# Tuning a helical minibinder against a bacterial HIT domain protein

The target is a bacterial HIT domain-containing protein, possibly just one domain of it: MTFQLHPRLQQDCIVLGNLPLCQVLMIKEDIGPWLILVPRIADLKEIHHMTDEQQVQFIKESSAVAQLLEDNFTPDKINIGALGNLVPQLHIHHIARFTTDCAWPGPVWGNTNGVIREQSDLLYLIEKLREKLSTLLGFKQ

The starting design is a 79-residue minibinder: GLSKEEKQEIIAALYAEILKLNKLSDSLNELLKKILKAMKESGKATEEDEELVRATFGQMQVGIKKERAGKYKIIKALS

A model of the two together, with the target as the first chain:
């Protein structure tokens, strides 16, 4: 089967571009920046269903994105998780966390107010993130 | 009321201010990074000192987001 992004992710996120393995998304909620990596493998639901080589590639891309968030936003912490029961397609959250964010110190799951990021801030983040992502090996917009 | 030309001049100025705010946000992140590095290298900063610096810069970023939002709302109202 051909890889296709789940409709819920298409609706709730902005596609920033593609790394060699993962599609990179940004969540529209006003917390983070909150990025999602989706390995472009058809019918993939779990990390351990990937081959060893794919898992290594995923971790390299995950680490590069985490480093990008650290370098450009100086967060207090980065949270990484694959928690998502309603969308079975594997998608791994990478979230820059700040002591000032609405969910701190808890996880974002179940602890956000669902507020959508203001349009001017959204445009700023999209432009900045695409610029920084384009410095990563193999990134294409 | 305002003429179409006057509206367009105001909109252009507001977008220019938003671009300046974007650059300021980037500069504050770079400055925070430098300050945190200097504090770590000094060996004198406590964990509480670092937390205060991060929170202070975080509030500056919140302020910038609010300023961008206000200017953008005016743009949409004039558009």

The binder uses two helices. Helix 1 runs from target Y124 and K128 to the target stretch D71–T74. Helix 2 reaches the target backbone at T74 and P75, the acidic target residues D30, E118 and D121, and target S120.

None of these binders has been made or assayed, so every structure and binding effect here is a prediction. Each round mutates the working design, the highest-ranked sequence up to that point, and is compared with it.

## Round 1: L36G

The helix 1 mutation L36G ranks far worse. Binder L36 only grazes target T74, yet the glycine variant has no reliable binding pose. So light a contact hardly explains the loss, but glycine's flexibility may weaken the helix. L36 stays.

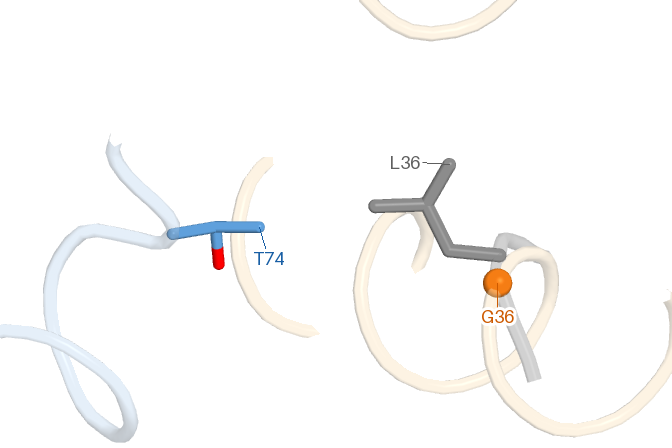
L36G beside target T74, with the old side chain in gray, the new in orange and the target in blue. The close-ups each come from a single predicted structure, whose polar contacts are dashed; the description keeps to bonds found in a majority of the models.

## Round 2: R54L

With R54L in helix 2, predicted affinity increases. The binder's arginine hydrogen-bonds to the backbone of target T74 and P75, whereas leucine just brushes target D76.

The whole binder also shifts. Its Y15 now rests on target S120, its L19 meets target Y124, and its N22 hydrogen-bonds to target D121. Binder K65 escapes the like charge of target R117, while hydrogen bonds from binder S25 to target Y124 and binder N29 to the target N72 backbone disappear. The benefit may come from this new seating more than from leucine's own contact. R54L is carried forward.

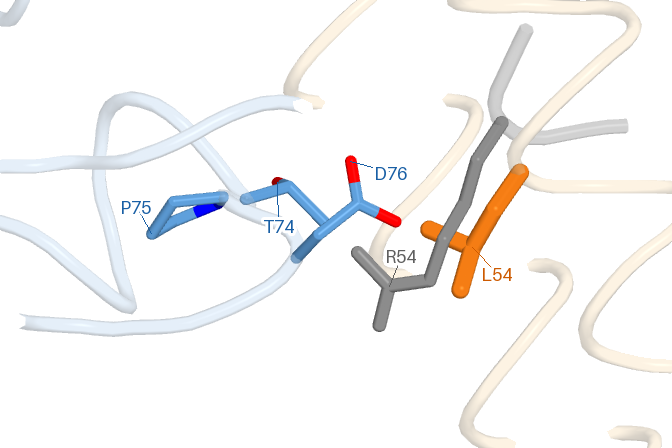
R54L with target T74, P75 and D76.

## Round 3: Y15W, L36E, K65N

Together, Y15W, L36E and K65N come out far behind in the prediction and are discarded. In the working design, binder Y15 lies against target S120, binder L36 skims target T74, and binder K65 forms a salt bridge with target D30. Neutral asparagine cannot keep that bridge, but the variant cannot be placed with confidence, and any of the mutations could be responsible.

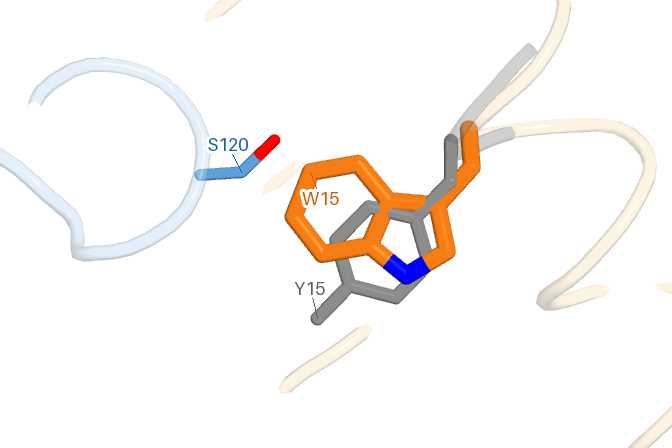
Y15W laid onto the earlier design's pose, near target S120.

## Round 4: K33R, L54N, R68Y

Predicted affinity decreases sharply with K33R, L54N and R68Y, so none is kept. Beforehand, binder K33 hydrogen-bonds to the target D71 backbone, binder L54 lightly touches target D76, and binder R68 pairs with the charge of target D121. Afterward, no dependable pose emerges. Tyrosine's lack of positive charge is one possible cause.

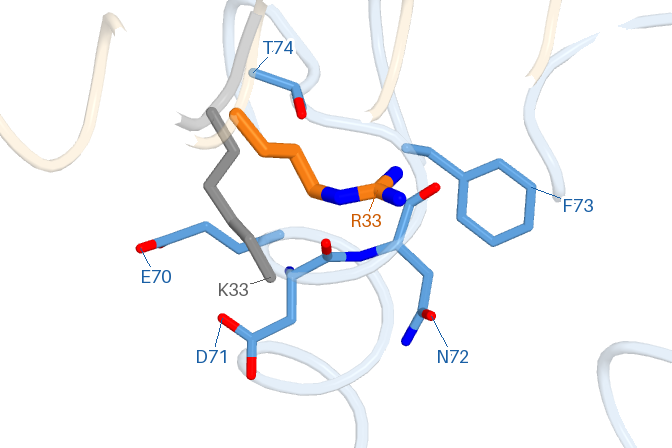
K33R overlaid on the earlier design's pose, with target E70, D71, N72, F73 and T74.

## Round 5: E67A

E67A, in helix 2, ranks far worse. Binder E67 has no steady contact with the target, yet alanine leaves the binding pose uncertain. The contacts do not explain this result, and E67 remains.

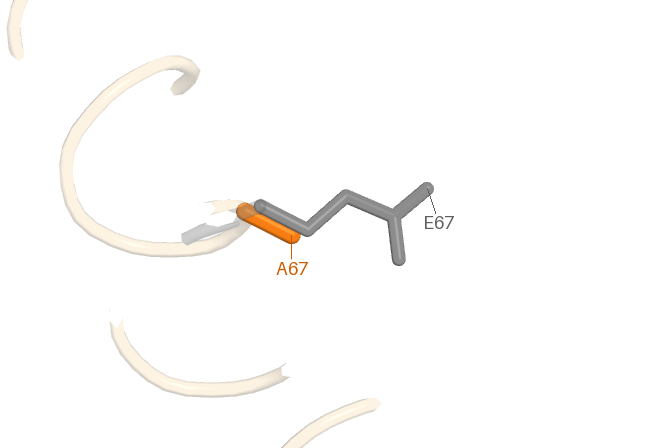
E67A laid onto the earlier design's pose, with no target residue close enough to draw.

## Round 6: L19M, N22Y, D26E

The helix 1 combination L19M, N22Y and D26E falls far behind in the prediction. All three original binder residues press against target Y124. Binder N22 also hydrogen-bonds to target D121, while binder D26 hydrogen-bonds to target Y124 and forms a salt bridge with target K128. Longer or bulkier side chains may crowd this cluster, though there is no trustworthy pose to inspect. The set is dropped.

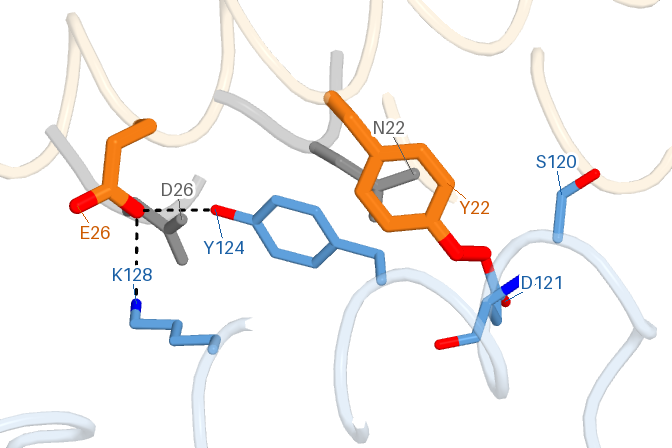
N22Y and D26E with target S120, D121, Y124 and K128.

## Round 7: G58S

G58S greatly decreases predicted affinity. Binder G58, in helix 2, makes glancing contact with target T100, and the serine variant finds no convincing placement. There may be too little room for even a small side chain, and glycine stays.

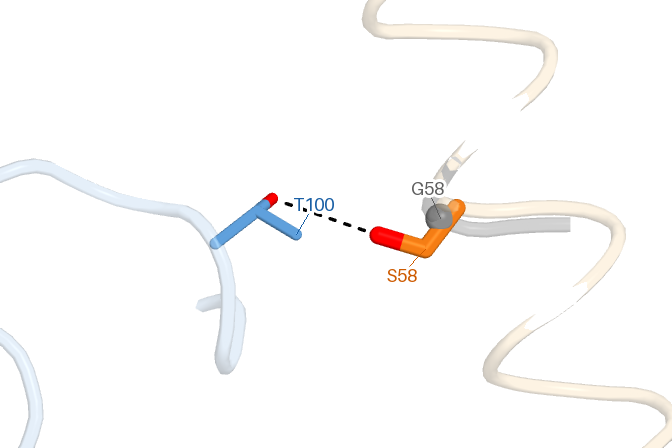
G58S next to target T100.

## Round 8: R68K

R68K, in helix 2, ranks far better. Arginine and lysine both form a salt bridge with target D121, but lysine also packs against it. Its slimmer tip plausibly allows a closer fit while preserving the charge pair. K68 joins L54 in the working design.

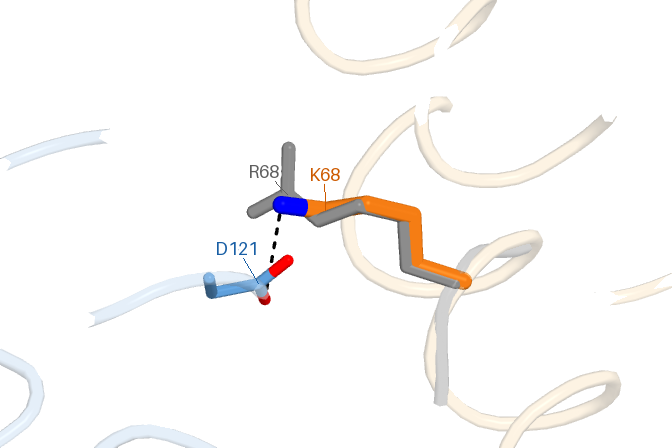
R68K next to target D121.

## Round 9: L19I, D26F, N29Q

With L19I, D26F and N29Q in helix 1, predicted affinity decreases steeply. Binder L19 and D26 normally sit against target Y124, while binder N29 leans on target F73 and makes a backbone hydrogen bond to target T74. Phenylalanine cannot supply D26's hydrogen bond to target Y124 or its salt bridge to target K128. That is a likely cost, although the mutations are not separated and the new pose is unreliable. The working design is unchanged.

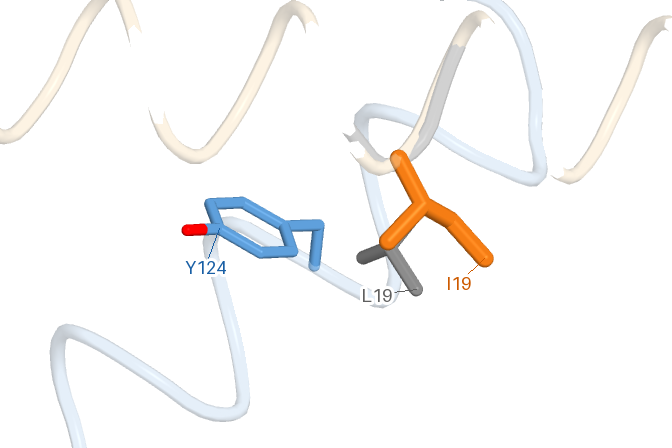
L19I placed on the earlier design's pose, beside target Y124.

## Round 10: L32I, K33E, K65R

The variant carrying L32I, K33E and K65R ranks far worse and is set aside. Binder I32 still packs against target T74, and binder R65 keeps the salt bridge to target D30. Binder E33, however, loses lysine's packing and backbone hydrogen bond with target D71 and puts a negative charge near that aspartate. Repulsion is a reasonable suspect, but the other mutations may contribute.

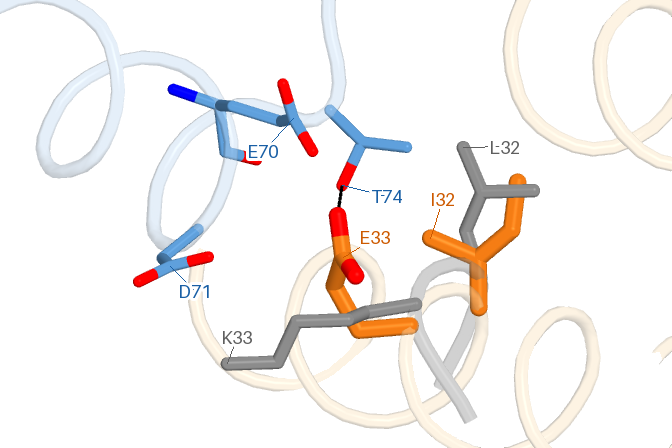
K33E and L32I with target E70, D71 and T74.

## Round 11: K23W

K23W, in helix 1, comes out far behind in the prediction. Both lysine and tryptophan lie against target Y124, but the binder shifts with tryptophan. The bulky ring may force a less favorable seating. K23 is retained.

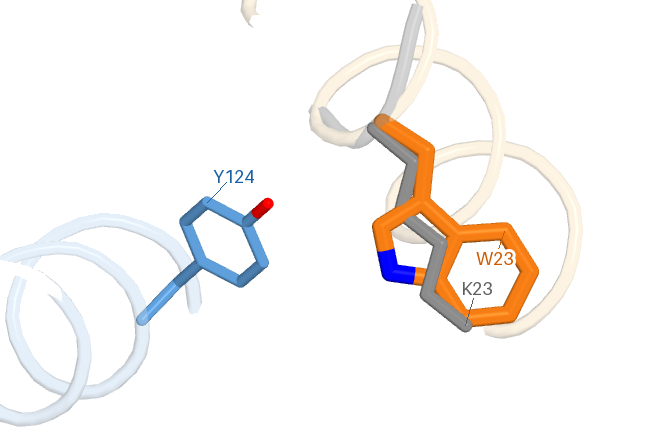
K23W beside target Y124.

## Round 12: L52A, L54R, K76R

Predicted affinity increases with L52A, L54R and K76R, all in helix 2. Binder position 52 has no steady target contact either way, and binder R76 preserves lysine's salt bridge with target E118. Where binder L54 only skims target T74 and D76, the restored arginine hydrogen-bonds to the target P75 backbone and forms a salt bridge with target D76.

The starting design's R54 lacks that bridge, so arginine may suit the current seating better than the original one. No single mutation can take the credit, and all three are carried forward.

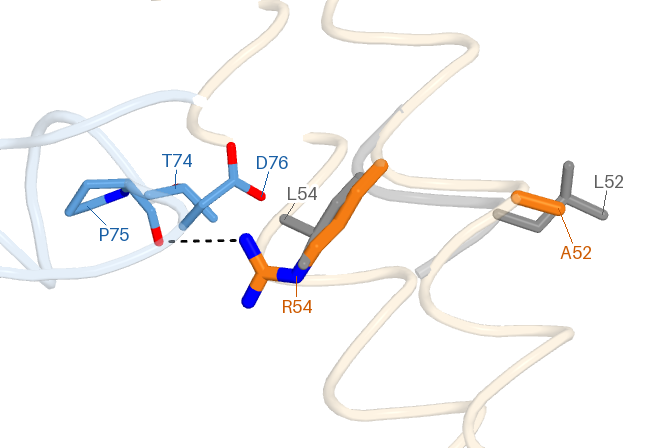
L54R and L52A with target T74, P75 and D76.

## Round 13: K23M

K23M leaves predicted affinity about the same, so K23 stays. Methionine rests on target Y124 just as lysine does. Taken with K23W, this suggests that a slender, flexible side chain matters more here than charge.

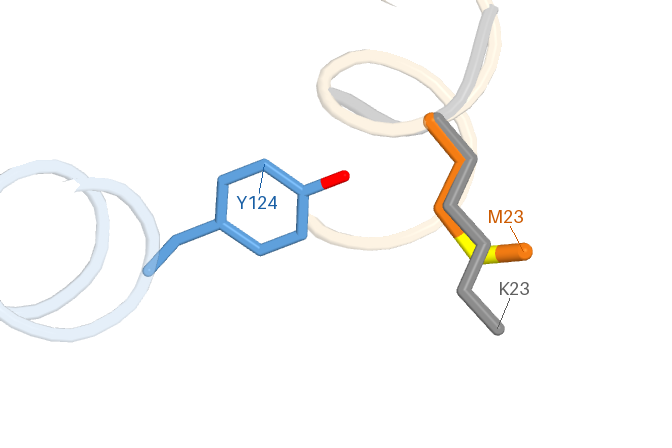
K23M beside target Y124.

## Round 14: I18N, E30N, K68H

Combining I18N, E30N and K68H gives a design that ranks far worse and is not kept. Binder position 18 loses its faint touch on target D121, while binder position 30 still grazes target D71. Binder H68 offers target D121 a hydrogen bond in place of lysine's salt bridge and packing. Binder Y72 also loses its packing on target S120 and its hydrogen bond to the target D121 backbone. A looser fit around D121 may account for the combined loss.

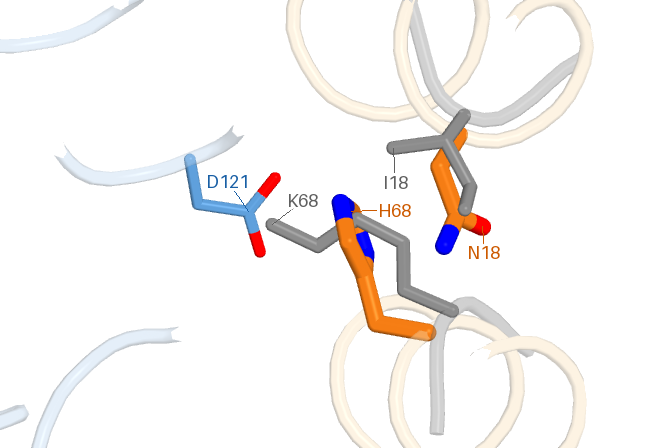
K68H and I18N with target D121.

## Round 15: N22D, R54F, R76K

N22D, R54F and R76K put the design far behind in the prediction. Binder N22 hydrogen-bonds to target D121 and contacts target Y124, so aspartate there would bring like charges together. Phenylalanine cannot reproduce binder R54's polar contacts with target P75 and D76, although binder K76 has paired with target E118 before. Without a credible pose, the cause remains conjecture. All three are dropped.

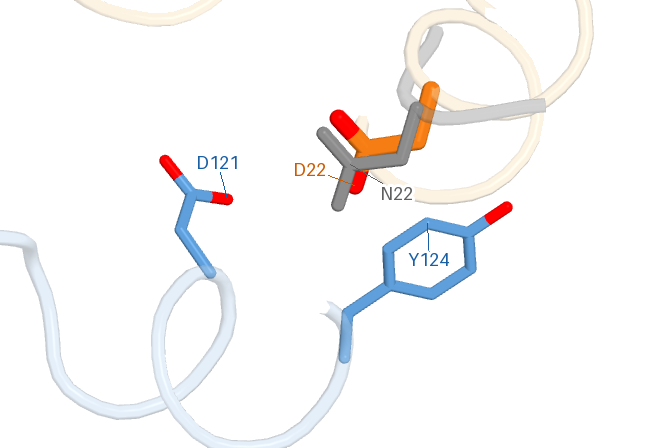
N22D laid onto the earlier design's pose, with target D121 and Y124.

## Round 16: E67M

E67M ranks about level with the working design, which keeps E67. Neither side chain contacts the target steadily. Since methionine is tolerated and alanine is not, length may matter more than charge at this binder position, perhaps by supporting the binder's own structure.

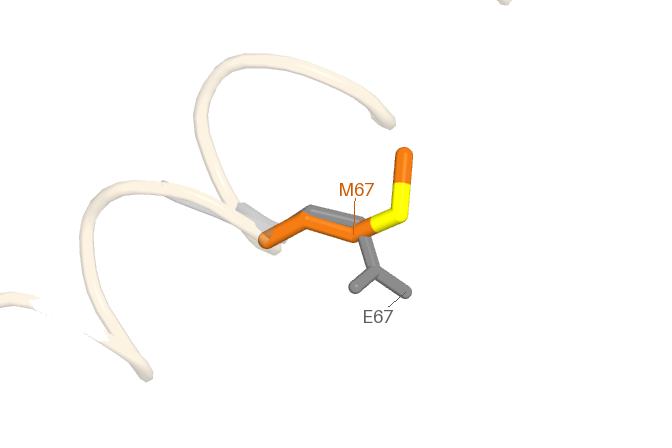
E67M, with no target residue near enough to draw.

## Round 17: L32F

With L32F in helix 1, predicted affinity decreases. Both side chains pack against target T74, so the contacts give no clear reason, though the rigid ring may fit less comfortably. L32 stays.

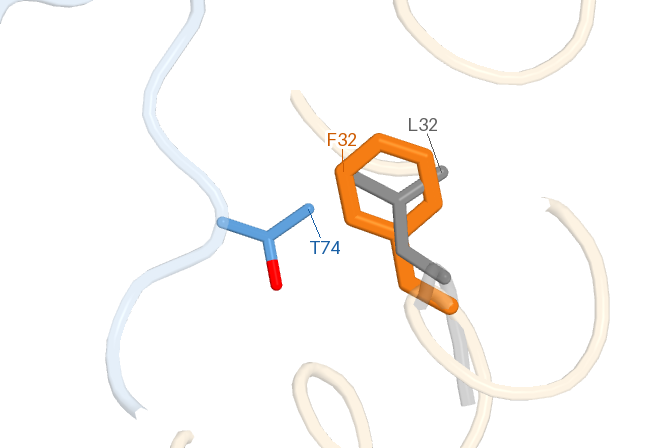
L32F next to target T74.

## What the target wants from a binder

The best design overall comes from round 12: GLSKEEKQEIIAALYAEILKLNKLSDSLNELLKKILKAMKESGKATEEDEEAVRATFGQMQVGIKKEKAGKYKIIRALS

It differs from the start by L52A, R68K and K76R, ranks far better, and has a confidently predicted interface. Of these mutations, only R68K has been isolated as a gain.

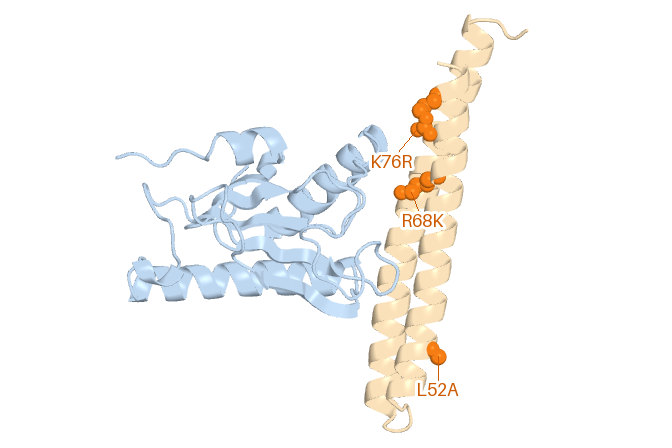
The final complex, with the target in pale blue, the binder in pale orange and side chains that differ from the start as orange spheres.

On helix 1, the predictions favor moderately sized side chains around target Y124: binder L19, a slender lysine or methionine at 23, N22 bonding to target D121, and D26 pairing with target K128. Binder Y15 covers target S120, while binder N29, L32 and K33 hold the target D71–T74 stretch through packing and backbone hydrogen bonds.

On helix 2, they favor positive charges facing the target's acids. Binder R54, K65, K68 and R76 meet target D76, D30, D121 and E118, respectively, with lysine preferred at 68. Binder V62 adds nonpolar packing on target T100, and binder Y72 lies across target E118, S120 and D121 while hydrogen-bonding to D121.

The predictions argue against aromatic bulk at binder positions 23 and 32, glycine at 36, serine at 58 and alanine at 67, even though the last three positions make little or no target contact. Less directly, the combined mutations warn against removing salt bridges or placing acidic side chains beside target D71 and D121.